Target: putative toxin-antitoxin system toxin component, PIN family

Target sequence: MRGARKKRVIVDTNCWISFLIGRKLSSLVSLLSDDRIDLVLCDELLEEIREVTQRPKFARYFPLEEVESLLSFLRLKGILFEPSQDIHICRDEEDDYLLALAVEAKAHYLVTGDKDLLVIKKITSCRIVDVKTFEEEMKI

Starting nanobody, numbered sequentially along its chain: DVQLVESGGGLVQPGGSLRLSCAASESISSDDVMAWYRQGPGEQRELVAVINNDDRTVYADSVKGRFTISRDNAKNMVYLLMSNLRPEDTAVYYCNRLAATPWGQGTQVTVSS

The predicted pose of the binder on its target:
């Protein structure tokens, strides 16, 4: 179905939340509309997005029904992976699932603003980059 | 807040077409992402289509190839052209900026044989 030239891309929770809070939604739409990109998702990532948007300081800006609609849309547009529960790649439980997902999906990019992830730079063949670097390399 | 008024809904047979319109009460910002949502009976509102300021679009897989979103900023209008309609498309359709409130009243689309 998808071409062999597509890049598998993970966008972390902080980037998703930043798009939604900062109203950088045009960039989100550009990402989702790009045929060169296979967006990689998992249930844990989607649940984290829901959880963070519903925290007290954010909840008044993110009605649950709009978040659920967006999450359902993401599930329809992305490739949903079900990572093995026997994979323990990283001891930092806050970051374990994103790194595990990157390895299991053979992702090309993990896009994040989290400096703790950025200092890793690469896991297997997956590059860990910020949004600016990702956009420059994909010529977006 | 910008008020959005949806129109163009109605009763149509399967395979039919409708064009929905969304009129904004003030200028739609060039930075806004506009969206159509729908909500079936007893269901959550779901995102159907989005369009950004560069006219790039994303569609739910269930409507891709059948629905077309467009915008006309000079007229403060957003459109949803729906073709080859199916009973599953029966819903109230809402227009809004992506991830924004409040909601308009929506426009009912009913597809029945």
């Amino acid at each position: 179905m998808r071409g062999a030239r597509k890049k598998r891309v993970i966008v972390d929770t902080n980037c998703w939340i930043s798009f939604l809070i900062g109203r950088k939604l045009s960039s989100l739409v550009s990402l989702l509309s790009d045929d060169r990109i296979d967006l990689v998702l998992c249930d844990e990532l989607l649940e984290e997005i829901r959880e963070v948007t519903q925290r007290p300081k954010f909840a008044r800006y993110f009605p649950l029904e709009e978040v659920e609609s967006l999450l359902s849309f993401l599930r329809l547009k992305g490739i949903l992976f079900e990572p093995s529960q026997d994979i323990h790649i990283c001891r930092d439980e806050e970051d374990d699932y994103l790194l595990a997902l990157a390895v299991e999906a053979k992702a090309h990019y993990l896009v994040t603003g989290d400096k703790d992830l950025l200092v890793i730079k690469k896991i297997t063949s997956c590059r860990i980059v910020d949004v600016k670097t990702f956009e420059e390399e994909m010529k977006i | 807040d910008v008020q959005l008024v949806e129109s163009g809904g109605g009763l149509v047979q399967p395979g039919g077409s409708l064009r929905l319109s969304c009129a904004a009460s003030e200028s739609i910002s060039s930075d806004d992402v506009m969206a159509w949502y729908r909500q079936g009976p007893g269901e959550q509102r779901e995102l159907v289509a989005v369009i950004n300021n560069d006219d790039r679009t994303v569609y739910a897989d269930s409507v891709k190839g059948r629905f077309t979103i467009s915008r006309d900023n000079a007229k403060n209008m957003v459109y949803l052209l729906m073709s080859n309609l199916r009973p599953e498309d029966t819903a109230v359709y809402y227009c809004n900026r992506l991830a924004a409130t409040p909601w308009g009243q929506g426009t009912q689309v009913t597809v029945s044989s």

All structures here are computed, and every binding outcome is a prediction drawn from them, not a measurement.

## Round 1: Position 100

Problem: Is the nanobody predicted to bind worse after A100L?

Solution: Yes, it is predicted to bind worse, so the starting design stays. In CDR3, binder Ala100 only grazes target Glu66, while leucine makes a backbone hydrogen bond to it. Target Lys77 also gains a backbone hydrogen bond with binder Tyr59 and a salt bridge with binder Asp61. These gains leave the decline unexplained.

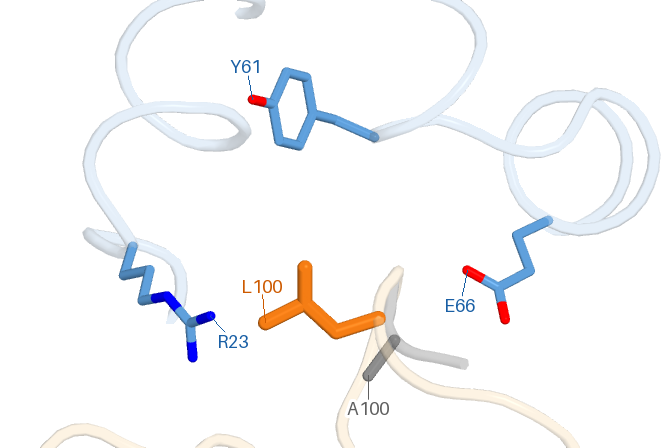
A100L, with the old side chain gray, the new one orange, and target Arg23, Tyr61 and Glu66 blue. Throughout, dashed lines are the polar contacts of just the one model drawn; the discussion ignores those that don't recur across predictions.

## Round 2: Positions 99 and 100

Problem: Does A99F/A100N enhance predicted binding?

Solution: Yes, predicted binding improves, and both CDR3 edits carry forward. Binder Ala99 only brushes target Leu25 and Glu66. Phenylalanine nestles against target Leu20, Leu25, Phe62, Glu66, Val67 and Leu70, adding a backbone hydrogen bond to Glu66. Binder Asn100, like the alanine it replaces, scarcely reaches that glutamate.

The links to target Lys77 from round 1 reappear, and binder Val33 loses contact with target Ser26. Filling a largely hydrophobic patch plausibly helps, though neither edit is tested alone.

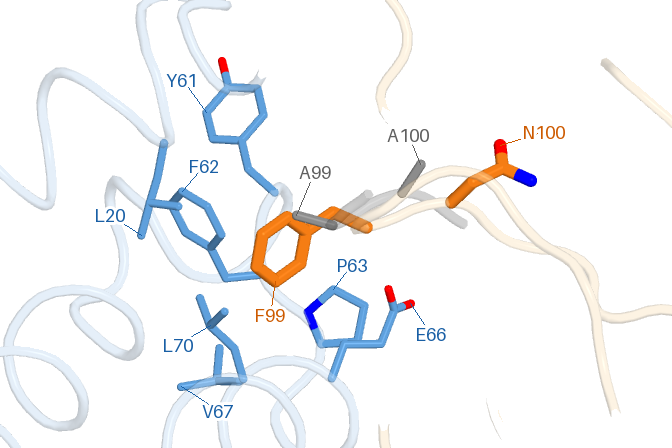
A99F/A100N with target Leu20, Phe62, Glu66, Val67 and Leu70.

## Round 3: Positions 56 and 98

Problem: Is R56Y/L98D predicted to be better than, worse than or tied with the best design so far?

Solution: Far worse in the prediction, and both edits are dropped. Beforehand, binder Arg56 in CDR2 skims target Val29, Ser30 and Ser33, and binder Leu98 in CDR3 rests on target Leu25. The variant cannot be placed reliably on the target. A charge beside that leucine could be costly, as could the rigid tyrosine ring, but their effects cannot be separated.

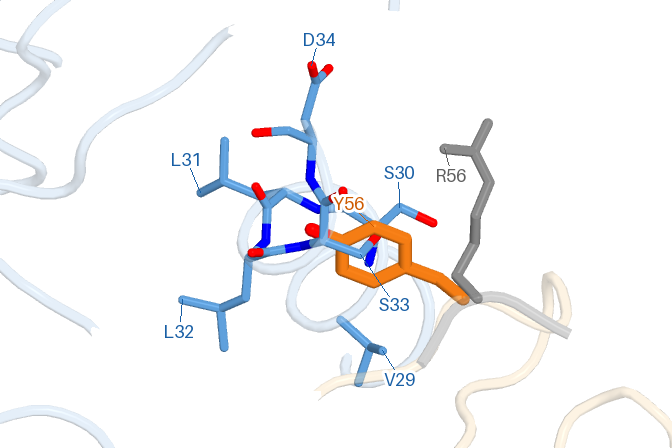
R56Y, overlaid on the earlier design's pose, with target Val29, Ser30 and Ser33.

## Round 4: Positions 53 and 98

Problem: Is N53K/L98I expected to enhance or reduce affinity?

Solution: It is expected to do neither, and is not kept. Binder Asn53 in CDR2 hydrogen-bonds to target Ser26, whereas lysine simply lies against it. Binder Val33 also regains contact with that serine. At binder position 98, isoleucine preserves leucine's contact with target Leu25, suggesting that a similar branched hydrocarbon can serve there.

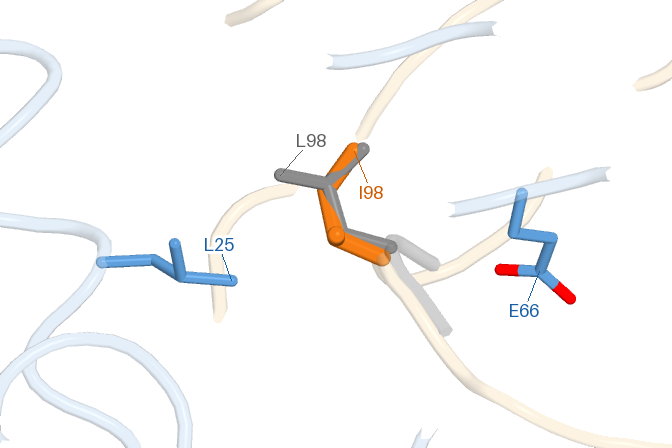
L98I with target Leu25 and Glu66.

## Round 5: Positions 33 and 56

Problem: How does V33M/R56S affect predicted affinity?

Solution: Predicted affinity falls sharply, and the edits are discarded. Binder Val33 in CDR1 sits against target Leu25 and Val29, while binder Arg56 lightly touches target Val29, Ser30 and Ser33. After the edits, no dependable bound arrangement emerges. The longer methionine may crowd the target helix, or serine may be too short to replace arginine.

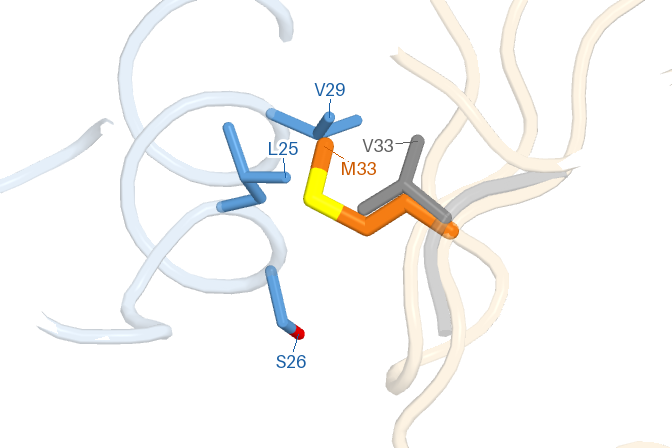
V33M, overlaid on the earlier design's pose, with target Leu25, Ser26 and Val29.

## Round 6: Position 56

Problem: Is the R56W variant predicted to bind worse than the best design so far?

Solution: Yes, it is predicted to bind far worse, so arginine stays. Although binder Arg56 makes only glancing contact with target Val29, Ser30 and Ser33, this edit alone leaves the nanobody's placement uncertain. A bulky, rigid ring may fit this partly polar surface less well than a flexible, charged chain.

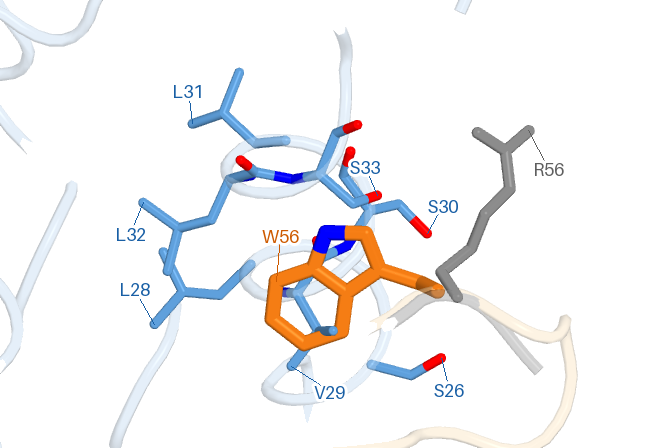
R56W, overlaid on the earlier design's pose, with target Ser26, Val29, Ser30 and Ser33.

## Round 7: Positions 31 and 52

Problem: Does D31I/N52H enhance modelled binding?

Solution: Yes, modelled binding improves, making this the best design so far. Binder Asp31 in CDR1 grazes target Ser26, and isoleucine finds no consistent contact. Binder Asn52 in CDR2 hydrogen-bonds to target Ser26 and Ser30; histidine gives up those bonds but stays against target Val29.

Binder Arg56 now bonds to both serines and lies along Val29. Meanwhile, binder Val33 and Val50 lose contact with that target valine, and binder Asn53 loses its bond to target Ser26. The arginine's new role may outweigh the losses, but neither edit can be credited alone.

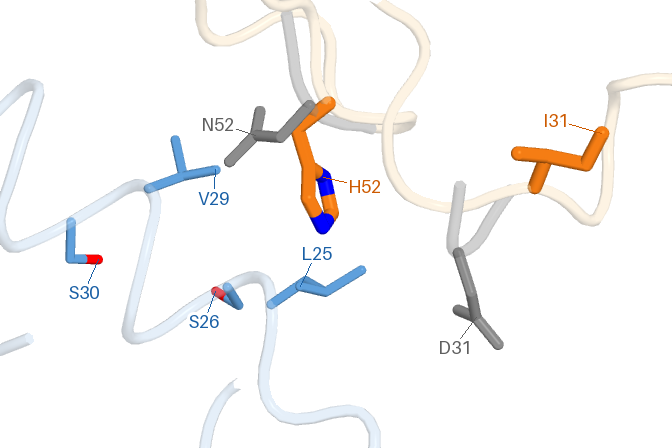
D31I/N52H with target Leu25, Ser26, Val29 and Ser30.

## Round 8: Positions 57 and 101

Problem: Is the prediction for T57S/T101R better, worse or a tie?

Solution: A predicted tie, so both threonines stay. At binder position 57, threonine and serine alike just reach target Ser33. Binder Thr101 in CDR3 skims target Pro63 and Glu66, while arginine settles against the proline. That closer contact apparently adds little.

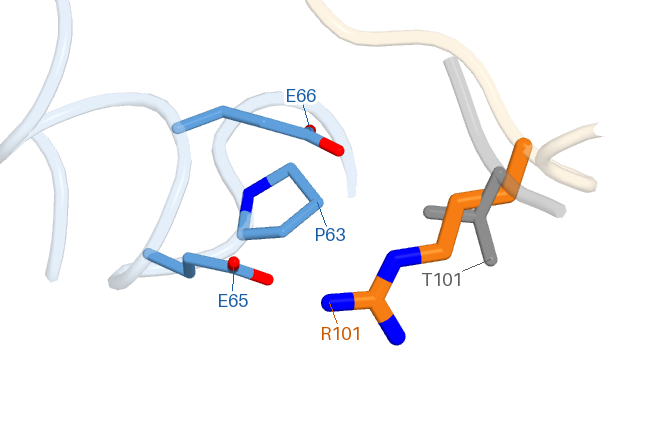
T101R with target Pro63, Glu65 and Glu66.

## Round 9: Position 99

Problem: Is F99K expected to enhance or reduce affinity?

Solution: It is expected to reduce affinity greatly, and is dropped. Binder Phe99 fits against target Leu20, Phe62, Glu66, Val67 and Leu70, whereas the lysine variant has no trustworthy docked position. Burying a charge among these mostly nonpolar residues is probably costly, even with a glutamate nearby.

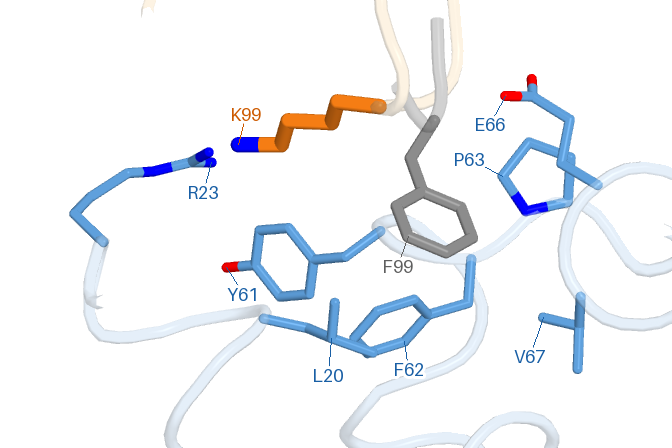
F99K, overlaid on the earlier design's pose, with target Leu20, Phe62, Glu66 and Val67.

## Round 10: Positions 58 and 59

Problem: What does V58R/Y59G do to computed affinity?

Solution: Computed affinity drops steeply, and neither CDR2 edit is kept. Binder Val58 lies against target Leu32, Ser33, Phe73 and Lys77, and binder Tyr59 makes a backbone hydrogen bond to that lysine. The variant yields no reliable complex. Arginine may suit neither the hydrophobic patch nor the positive lysine, and glycine may loosen the backbone; either could be responsible.

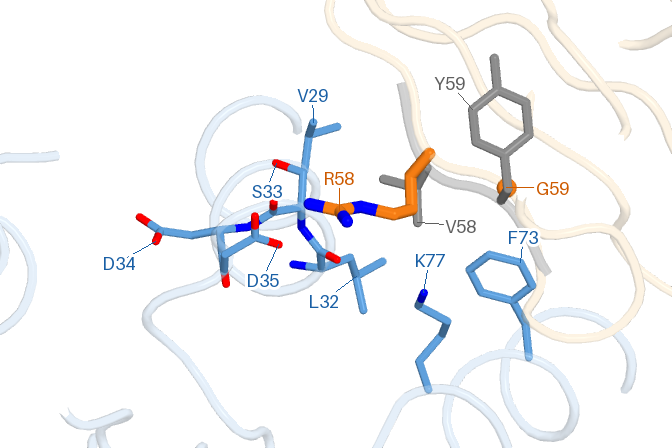
V58R/Y59G, overlaid on the earlier design's pose, with target Leu32, Ser33, Phe73 and Lys77.

## Round 11: Position 32

Problem: Is the nanobody predicted to bind worse after D32E?

Solution: No, it is predicted to bind about the same, and aspartate stays. Binder Asp32 in CDR1 rests against target Leu25. The longer glutamate keeps this contact and adds a hydrogen bond to the backbone of target Ser26. The cost of ordering and dehydrating the side chain may offset that bond.

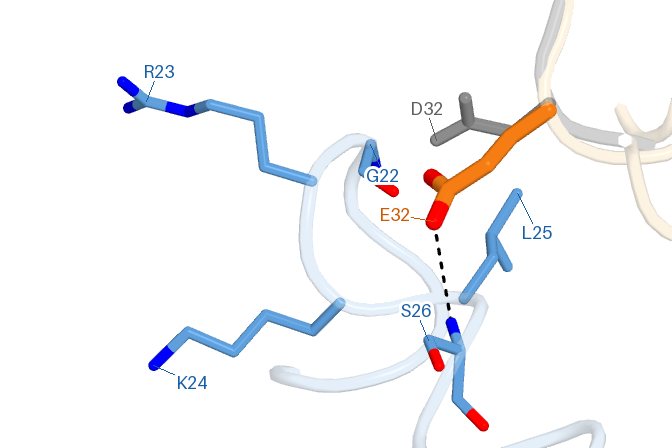
D32E with target Arg23, Lys24, Leu25 and Ser26.

## Round 12: Positions 33 and 101

Problem: Does V33Y/T101H enhance predicted binding?

Solution: No, it greatly reduces predicted binding, and is set aside. Binder Val33 contacts target Leu25, and binder Thr101 brushes target Pro63 and Glu66. How the variant would sit is unclear. As in round 5, a larger residue at binder position 33 accompanies a large loss, which suggests limited room, although both rounds include another edit.

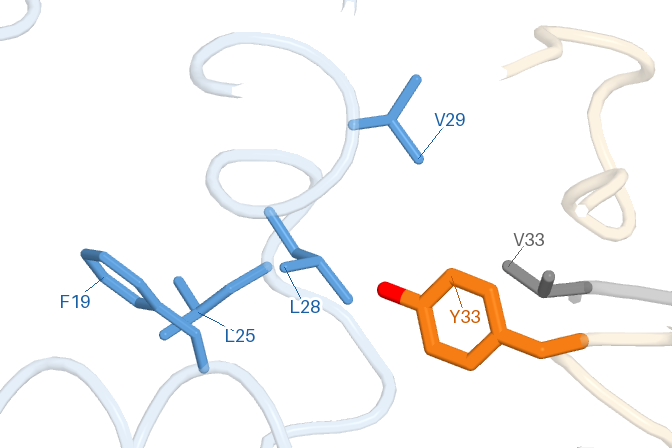
V33Y with target Phe19, Leu25, Leu28 and Val29.

## Round 13: Position 99

Problem: Does F99L come out better, worse or tied in the prediction?

Solution: It is predicted to tie, so phenylalanine stays. Leucine keeps the contacts with target Leu20, Phe62, Glu66 and Leu70, but loses Val67 and the backbone hydrogen bond to Glu66. Binder Thr101 now rests on target Pro63, and binder Trp103 hydrogen-bonds to target Glu66. Hydrophobic bulk seems to matter more here than an aromatic ring.

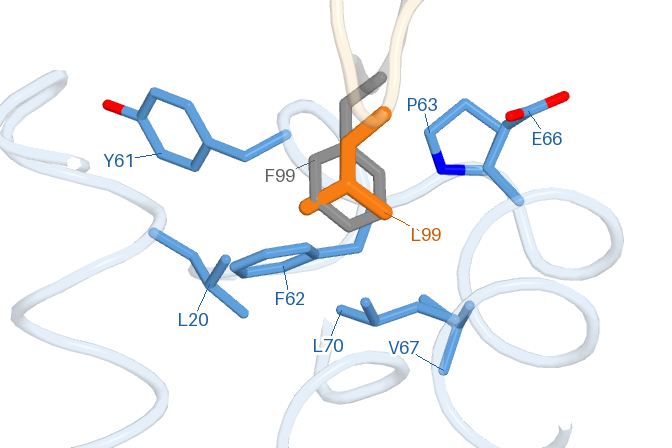
F99L with target Leu20, Phe62, Glu66, Val67 and Leu70.

## Round 14: Position 50

Problem: Is V50L expected to enhance or reduce affinity?

Solution: It is expected to enhance affinity, and carries forward. Binder Val50 in CDR2 has no lasting target contact at this stage, while the longer leucine just reaches target Leu32. It may fill a small nonpolar gap, though so light a contact does not fully explain the gain.

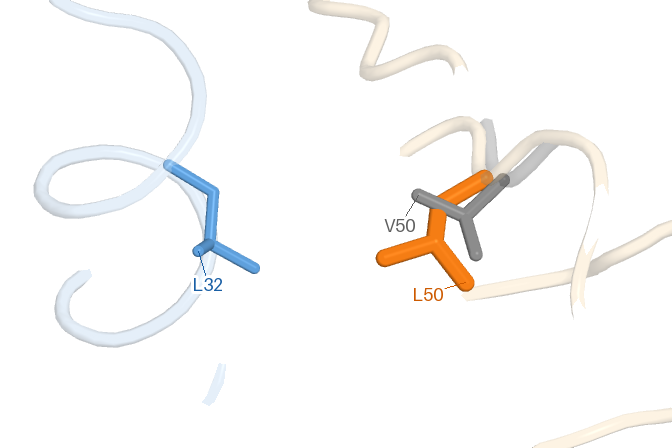
V50L with target Leu32.

## Round 15: Position 98

Problem: How does L98H affect modelled affinity?

Solution: Modelled affinity decreases greatly, so leucine stays. Binder Leu98 by now only grazes target Leu25, Leu28 and Glu66. Histidine sits more firmly against Leu25, but binder Phe99 loses contact with target Leu70. The polar ring may suit this greasy spot poorly and disturb its neighbor, consistent with the loss involving aspartate and the tie involving isoleucine.

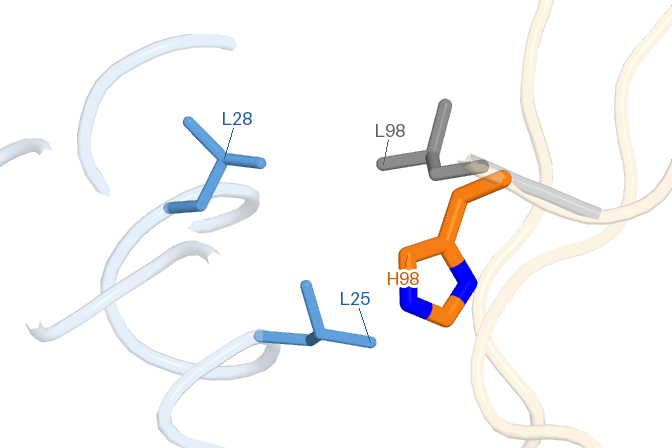
L98H with target Leu25 and Leu28.

## Round 16: Positions 52 and 56

Problem: Is the H52L/R56T variant predicted to bind worse than the best design so far?

Solution: Yes, it is predicted to bind worse, and is not adopted. At binder position 52, histidine and leucine both lie against target Ser26 and Val29. Binder Arg56 hydrogen-bonds to target Ser26 and Ser30 and rests on Val29, whereas threonine merely brushes target Ser33.

Binder Val33 and Leu50 gain contacts with target Val29 and Phe73 respectively, while binder Asp32 loses target Leu25. Losing the arginine's bonds is a plausible cause, though the edits are not separated.

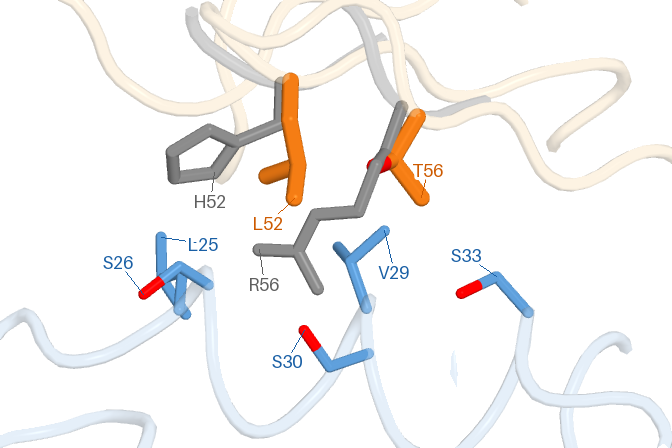
H52L/R56T with target Ser26, Val29, Ser30 and Ser33.

## What the predictions favor

The overall best design, from round 14, carries D31I/V50L/N52H/A99F/A100N and is predicted to bind far better than the starting nanobody.

Final sequence: DVQLVESGGGLVQPGGSLRLSCAASESISSIDVMAWYRQGPGEQRELVALIHNDDRTVYADSVKGRFTISRDNAKNMVYLLMSNLRPEDTAVYYCNRLFNTPWGQGTQVTVSS

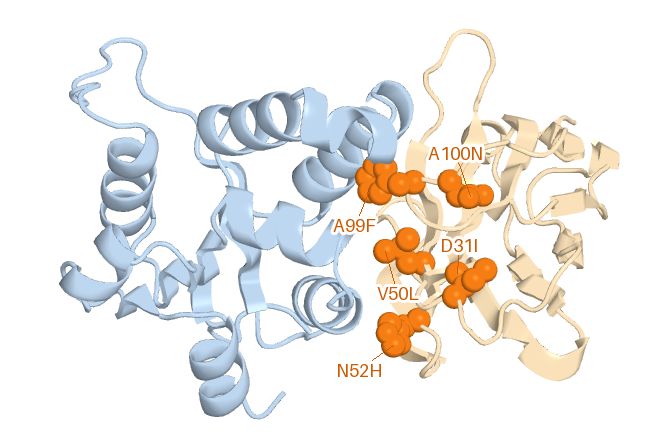
The final complex, with the target pale blue, the binder pale orange and the changed side chains as orange spheres.

The predictions favor a large hydrophobic residue, phenylalanine or leucine, at binder position 99, facing target Leu20, Phe62 and Leu70, with a branched nonpolar neighbor at binder position 98. Around target Leu32 and Phe73, they favor leucine at binder position 50, alongside the retained Leu47 and Val58. Along target Ser26, Val29 and Ser30, the preferred binder pairing is His52 for packing and Arg56 for hydrogen bonds. Binder Arg45 and Asp61 form modelled salt bridges with target Glu65 and Lys77 respectively, though no edit tests them.

The predictions argue against lysine at binder position 99, histidine at 98 and tryptophan at 56. Paired edits also suggest keeping binder Val33 small and leaving Val58 and Tyr59 intact. An added hydrogen bond does not by itself ensure better predicted binding, and a lightly contacting residue is not necessarily safe to replace.